Shaping a nanobody to an ArsR family regulator

The surface this nanobody covers, on a bacterial transcriptional regulator of the ArsR family, is made of helices, the loop joining them and a neighbouring stretch of strands. All the structures and binding outcomes discussed here are computed estimates, and none has been measured.

Target sequence: MAHLDRVFHSLSDGTRRAIIAQLACGPASISDLAQRHHMALPSFMKHIRVLEESEIVVSRKTGRVRMCELRPDALTAAQGWLEQERRIWETRLNQLDAFVETLAAKENTRGHK

Starting nanobody: EVQLVESGGGLVQAGGSLRLSCAASGFTFPIELMTWYRQAPGKEREWVAAILNDGITNYADSVKGRFTISRDNSKNTVYLQMNSLKPEDTAVYYCNVEERDYDGNVYEYWGQGTQVTVSS

A model of the two together, with the target as the first chain:
């Protein structure tokens, strides 16, 4: 599970989540991304590197500029894990709701007849 | 072999100016990031200023407005123009360079440092 761990590690930082949100609107250069963040360039570049190593972001050099974009299925593993966990919770809640509705139906039937 | 040669340090009165240079040679791949750090006696090394290969710069709050970083890509040289120097700017100044290969791997190199001393 090293890949899933790297994805969640990448997502655990607010700066990296902000970079992802920015790139969700389209590709951007490292320079464009850096301008939105008040931090040292070396530190910002390490965030980009973490995102690249987790395969959430890909970059390529175009002339003098390095362009970044989200990898299309970058969050698929994390999304899948979260959806599975959410479905388990929904199943528990639906089972509770059905039980409560059964109790209410039994109470109403008893009260009307 | 990769070499970083810093120069331009020295002793200067408060309010004075110095210009640091760092000439980089021996790199195989394009240099992406050039950075100045400094370290005062008994303190941790701190970031001062950085410049990307497209010319975008940023600065530590403590030097903003007083220091200017620039680079000459034809010479692989980074400069730090230091104006309105204060005694608290006294430190060894280090050049740091990052090159990036075609696979995206980053290699970091440090210079030997150049002493800047600002007397009151």
């Amino acid at each position: 599970m090293a890949h899933l761990d790297r994805v969640f590690h990448s997502l655990s930082d607010g700066t990296r989540r902000a970079i992802i949100a920015q790139l969700a609107c389209g590709p951007a250069s490292i320079s464009d991304l850096a301008q939105r963040h008040h931090m040292a360039l070396p530190s910002f570049m390490k965030h980009i590197r973490v995102l690249e190593e987790s395969e959430i972001v890909v970059s390529r050099k175009t002339g003098r500029v390095r362009m970044c974009e989200l990898r299309p299925d970058a969050l698929t593993a994390a999304q899948g894990w979260l959806e599975q966990e959410r479905r388990i919770w929904e199943t528990r809640l639906n089972q509770l709701d059905a039980f409560v509705e059964t109790l209410a139906a039994k109470e109403n039937t008893r009260g009307h007849k | 072999e990769v070499q970083l040669v810093e120069s331009g340090g020295g002793l200067v009165q408060a309010g004075g100016s110095l210009r640091l240079s760092c000439a980089a040679s021996g790199f195989t791949f394009p240099i992406e990031l050039m950075t100045w750090y400094r370290q005062a006696p008994g303190k941790e090394r701190e970031w001062v200023a950085a410049i990307l290969n497209d010319g975008i710069t940023n600065y530590a709050d403590s030097v903003k407005g007083r220091f200017t970083i620039s680079r000459d890509n034809s010479k692989n040289t980074v400069y730090l123009q230091m104006n309105s120097l204060k005694p608290e700017d006294t430190a060894v100044y280090y050049c740091n360079v990052e090159e990036r290969d075609y696979d995206g791997n980053v290699y970091e190199y440090w210079g030997q440092g150049t002493q800047v001393t600002v007397s009151s």

Residues are numbered sequentially along each chain, not by an antibody convention. Each candidate is made from, and compared with, the best design so far, the incumbent.

In the binder's CDR2, Asn58 hydrogen-bonds to the backbone of target Met39 and Leu41 and rests against Leu41. Does the substitution N58M affect binding? Prediction: it seems to, and binding weakens sharply. The candidate has no reliable pose, so its contacts are unknown. Methionine lacks the amide that pairs with the target's backbone, which probably explains the loss.

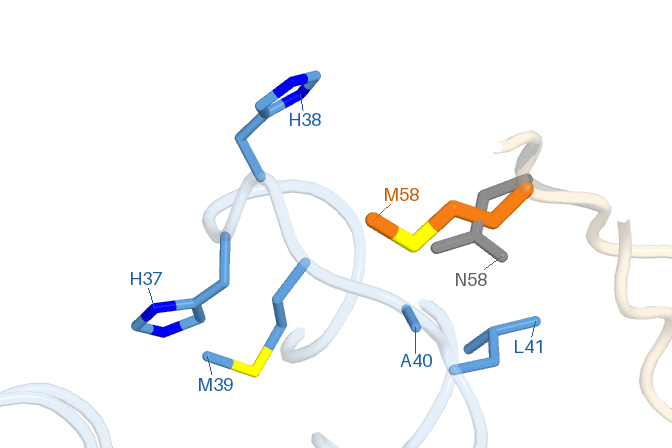
N58M laid onto the incumbent's pose near target Met39, Ala40 and Leu41, with the old side chain gray, the new one orange and target residues blue. Only one of the repeated predictions is pictured each time, with dashes for its possible hydrogen bonds; the text follows the consensus of the predictions, so the two can differ.

Binder Leu33, in CDR1, lies against target Leu41 and Pro42. What does L33Q do to binding? Prediction: it impairs binding severely. No convincing arrangement of the complex emerges. A polar amide would give up water on meeting these nonpolar side chains, likely with little in return.

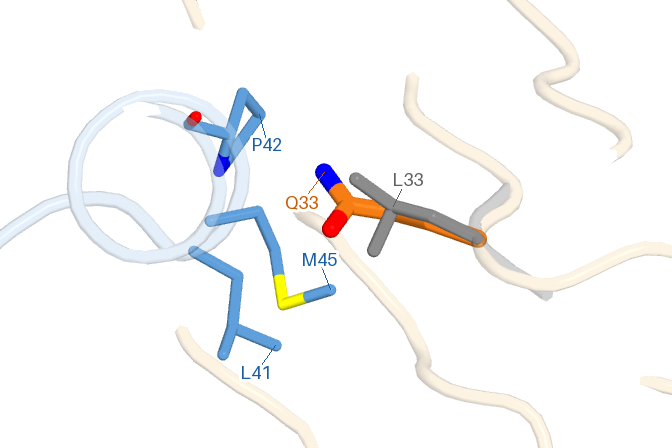
L33Q laid onto the incumbent's pose beside target Leu41, Pro42 and Met45.

Binder Leu52, in CDR2, also touches target Leu41. Does L52Y reduce affinity? Prediction: yes, greatly. The candidate's placement is uncertain, but a plausible reading is that a rigid aromatic ring cannot fit where the smaller leucine sits.

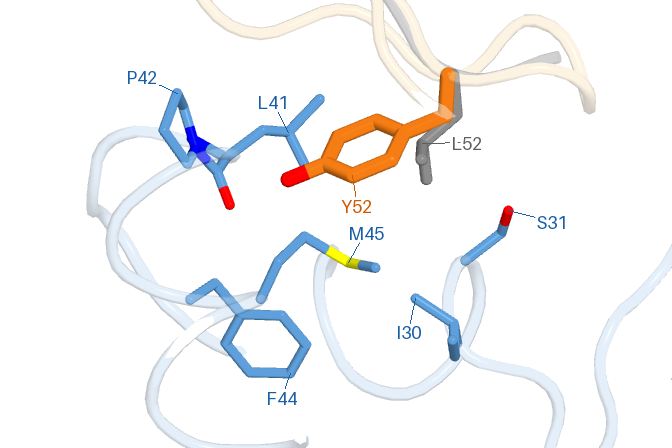
L52Y laid onto the incumbent's pose among target Ile30, Leu41, Phe44 and Met45.

Binder Ala50, in CDR2, meets target Leu41 and Pro42. Does A50V make a difference? Prediction: apparently so, with much weaker binding. There is no dependable pose to inspect. Valine is nonpolar too, so the trouble is presumably its branched bulk: where an alanine already reaches the target, little room may remain.

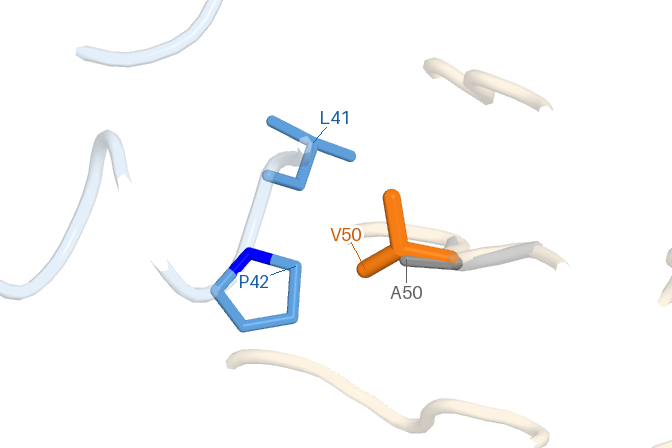
A50V laid onto the incumbent's pose next to target Leu41 and Pro42.

Binder Asp54, in CDR2, forms a hydrogen bond with target Ser31. What is the effect of D54Y? Prediction: it impairs binding. The modelled complex is too uncertain to assign contacts. Tyrosine removes a negative charge near target Arg64 and Arg66 and adds a large ring, and either change could be responsible.

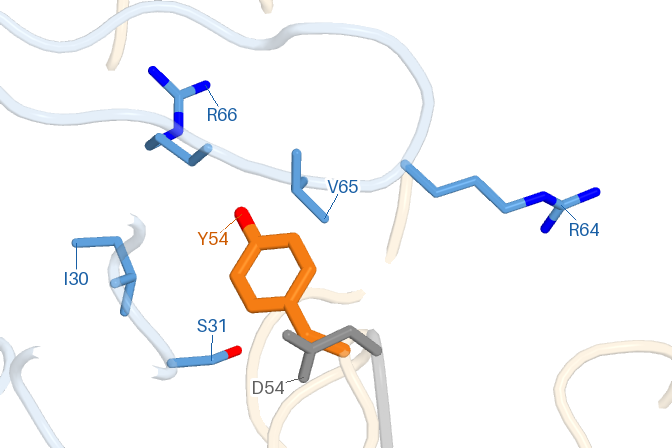
D54Y with target Ser31, Arg64, Val65 and Arg66.

Return to binder Leu33 and its contact with target Leu41 and Pro42. Does L33W lower affinity? Prediction: yes, by a wide margin. The candidate finds no trustworthy pose. Tryptophan is hydrophobic but much larger than leucine, so alongside the glutamine result it suggests that size matters here as well as polarity.

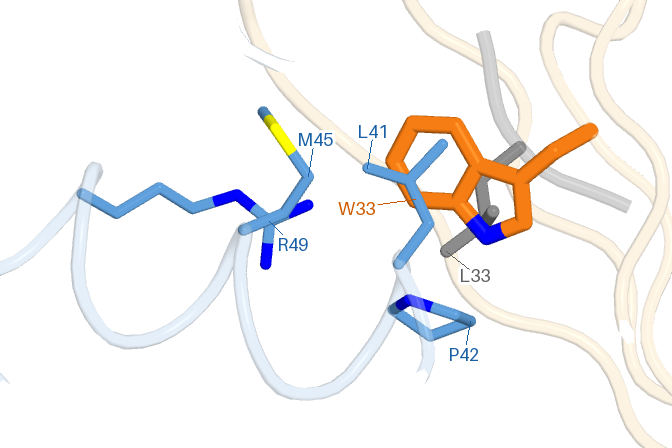
L33W with target Leu41, Pro42, Met45 and Arg49.

In CDR3, binder Glu98 makes a salt bridge with target Arg49. Does E98Y affect binding? Prediction: it seems to, and binding falls steeply. No well-defined complex results. A neutral tyrosine cannot keep the charge pairing, the likeliest cost, though its bulk may contribute.

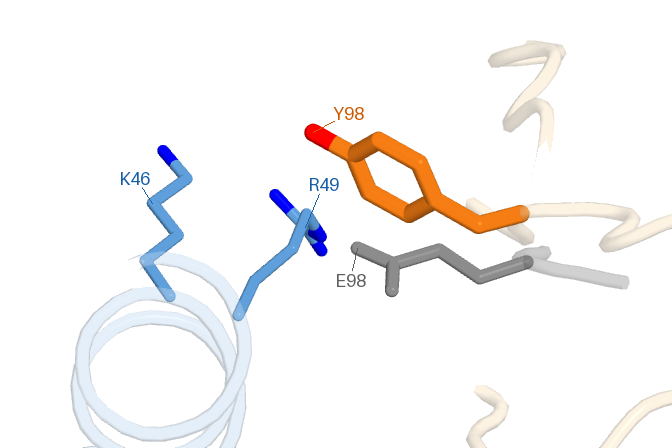
E98Y laid onto the incumbent's pose near target Lys46 and Arg49.

Consider again binder Asp54, hydrogen-bonded to target Ser31. What does D54E do? Prediction: it enhances binding, and this candidate becomes the incumbent. Glu54 lies against target Val65 instead of bonding to Ser31, and binder Leu52 picks up contact with target Met45. Unlike tyrosine, glutamate keeps the charge and stays slender, and its extra methylene may help the loop settle against the target.

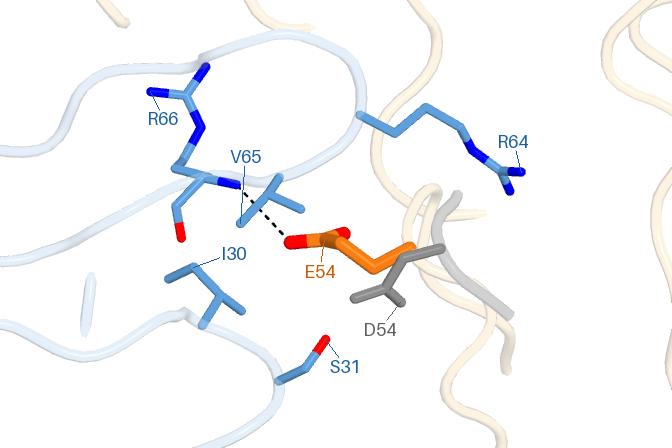
D54E with target Ser31, Arg64, Val65 and Arg66.

Binder Arg100, in CDR3, forms a salt bridge with target Glu52 and leans on target Arg66, despite their like charges. Does R100T reduce affinity? Prediction: yes, it does. Thr100 makes no lasting contact with the target. The salt bridge and packing apparently outweigh any repulsion, so a nearby like charge is not sufficient reason to remove a residue.

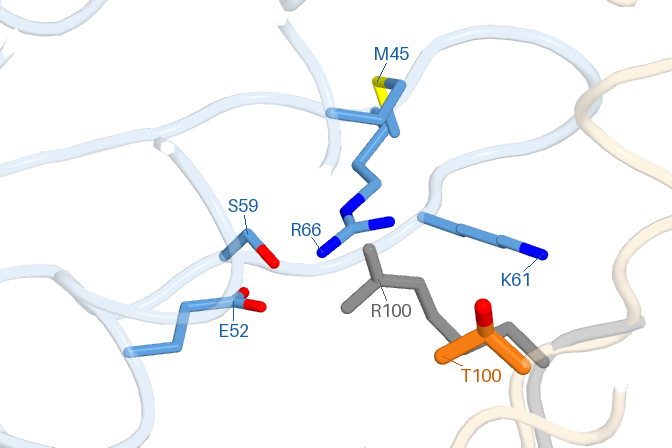
R100T with target Glu52, Lys61 and Arg66.

Binder Asn53, in CDR2, is linked to target Arg64 by a backbone hydrogen bond. Does N53E change binding? Prediction: it seems to, and binding improves, so the new incumbent carries both N53E and D54E. Glu53 forms a salt bridge with target Lys61 and lies along Arg64, while binder Glu54 gains a hydrogen bond to target Ser31. A long acidic side chain likely suits this positively charged edge.

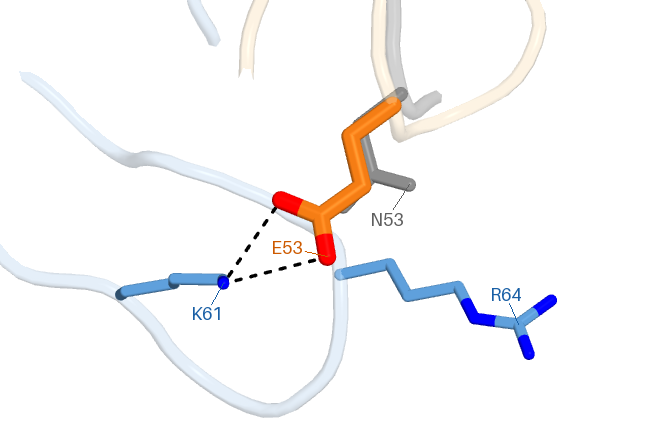
N53E with target Lys61 and Arg64.

Binder Ile56, in CDR2, touches target Ser31. What does I56Y do to binding? Prediction: it enhances binding, and I56Y joins the two glutamates in the incumbent. Tyr56 spreads across target Ser31, Ala34, Gln35 and Leu41. Binder Leu52 now reaches target Ile30, while binder Ala50 loses touch with target Pro42. This helix face evidently has room for a ring, and the gain may come from broader coverage or from replacing isoleucine's particular shape.

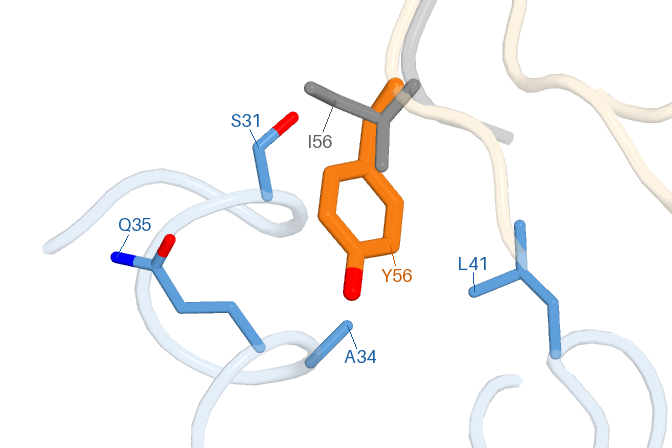
I56Y with target Ser31, Ala34, Gln35 and Leu41.

In the incumbent, binder Glu32 of CDR1 rests on target Met45 and forms salt bridges with target Arg49 and Arg66. Does E32R reduce affinity? Prediction: yes, drastically. The candidate cannot be placed with any certainty. Reversing the charge would put an arginine between arginines, probably turning attraction into repulsion.

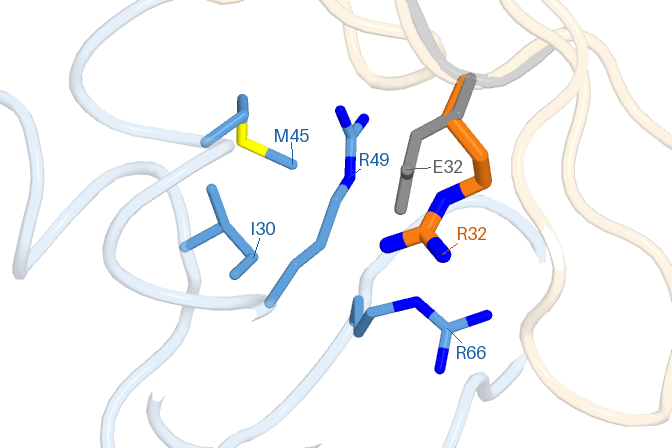
E32R laid onto the incumbent's pose near target Met45, Arg49 and Arg66.

Binder Tyr102, in CDR3, has no consistent contact with the target. Does Y102D affect binding? Prediction: it doesn't appear to, and the incumbent stays. Asp102 makes no consistent contact either. An added acid seems to help only where it can reach a partner.

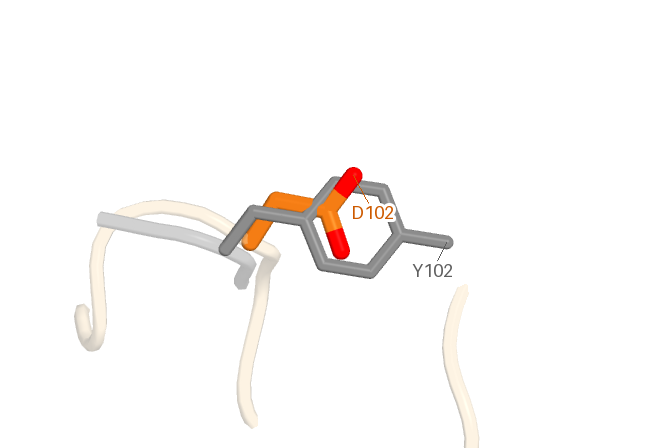
Y102D, with no target residue close enough to be drawn.

Binder Thr57, in CDR2, does not regularly touch the target. What does T57S do? Prediction: it leaves binding essentially unchanged, and is not kept. Ser57 just grazes target Leu41, and binder Ala50 regains contact with target Pro42. These shifts are presumably too small to matter.

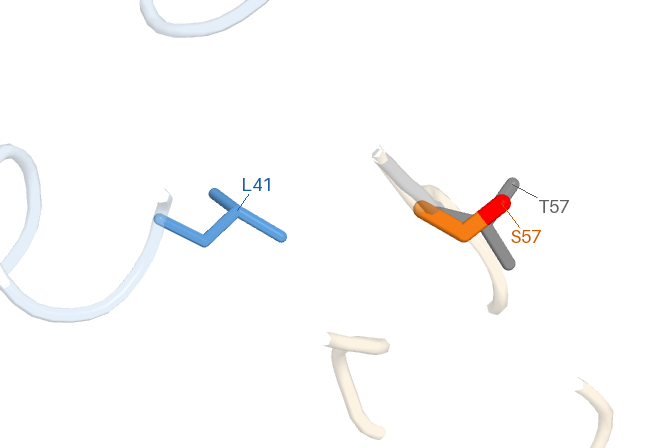
T57S beside target Leu41.

Binder Tyr56 covers target Ser31, Ala34, Gln35 and Leu41. Does Y56L reduce affinity? Prediction: no, it leaves it about as it is, and the incumbent retains tyrosine. Leu56 touches only Ser31 and Gln35. Binder Ala50 recovers target Pro42, while binder Leu52 loses target Ile30. The ring therefore seems dispensable. Tyrosine and leucine both lack isoleucine's branch next to the backbone, which may matter, but the contacts do not settle it.

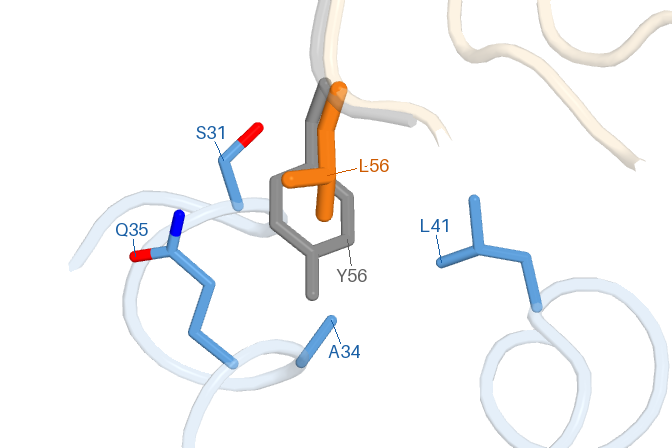
Y56L with target Ser31, Ala34, Gln35 and Leu41.

Binder Leu33 still sits against target Leu41 and Pro42. Does L33M affect binding? Prediction: it doesn't appear to, so leucine stays. Met33 keeps those contacts and extends to target Met45, while binder Thr35 loses contact with target Pro42. Methionine is nonpolar and close to leucine in size, which probably explains why it is tolerated where glutamine and tryptophan are not.

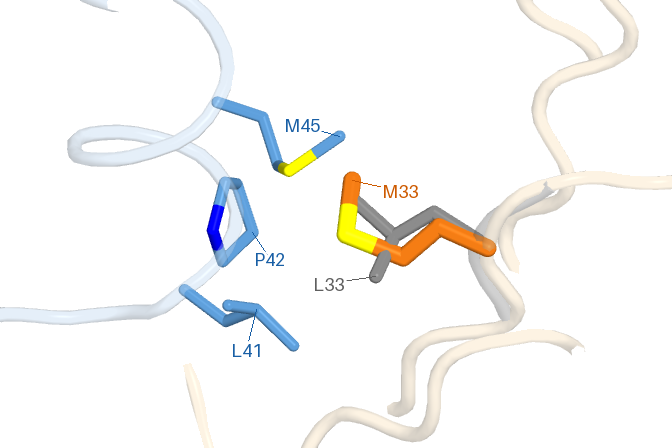
L33M with target Leu41, Pro42 and Met45.

The best design overall carries N53E, D54E and I56Y, all in CDR2. It is predicted to bind far better than the starting nanobody, with a confidently modelled interface.

Final nanobody: EVQLVESGGGLVQAGGSLRLSCAASGFTFPIELMTWYRQAPGKEREWVAAILEEGYTNYADSVKGRFTISRDNSKNTVYLQMNSLKPEDTAVYYCNVEERDYDGNVYEYWGQGTQVTVSS

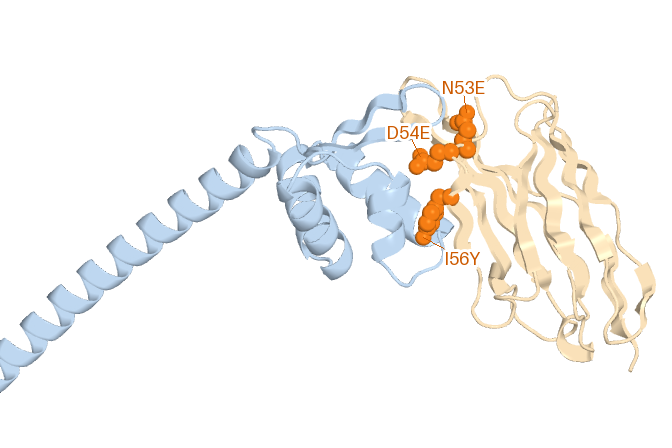
The whole final complex, with the target pale blue, the binder pale orange and the side chains that differ from the start as orange spheres.

What, then, does this target want from a binder? The predictions favor a snug nonpolar fit around target Leu41, Pro42 and Met45: leucine or methionine at binder position 33, alanine at 50 and leucine at 52. Binder Thr35 and Trp47 also touch this patch, though neither is varied here. Beside it, they favor Asn58 for bonding to the target's backbone, and tyrosine or leucine at 56 against the helix bearing target Ser31.

Around that centre, the predictions favor matched charges: binder Glu32 facing target Arg49 and Arg66, binder Glu98 facing Arg49, binder Glu53 reaching target Lys61, and binder Arg100 paired with target Glu52. Binder Glu54 fits among target Ser31, Val65 and the backbone of Arg66. Binder positions 57 and 102 seem indifferent to the substitutions tried. The changes to avoid, on these predictions, are extra bulk or polarity in the nonpolar centre, a bulky neutral ring at 54, loss of the amide at 58, and removal or reversal of a paired charge.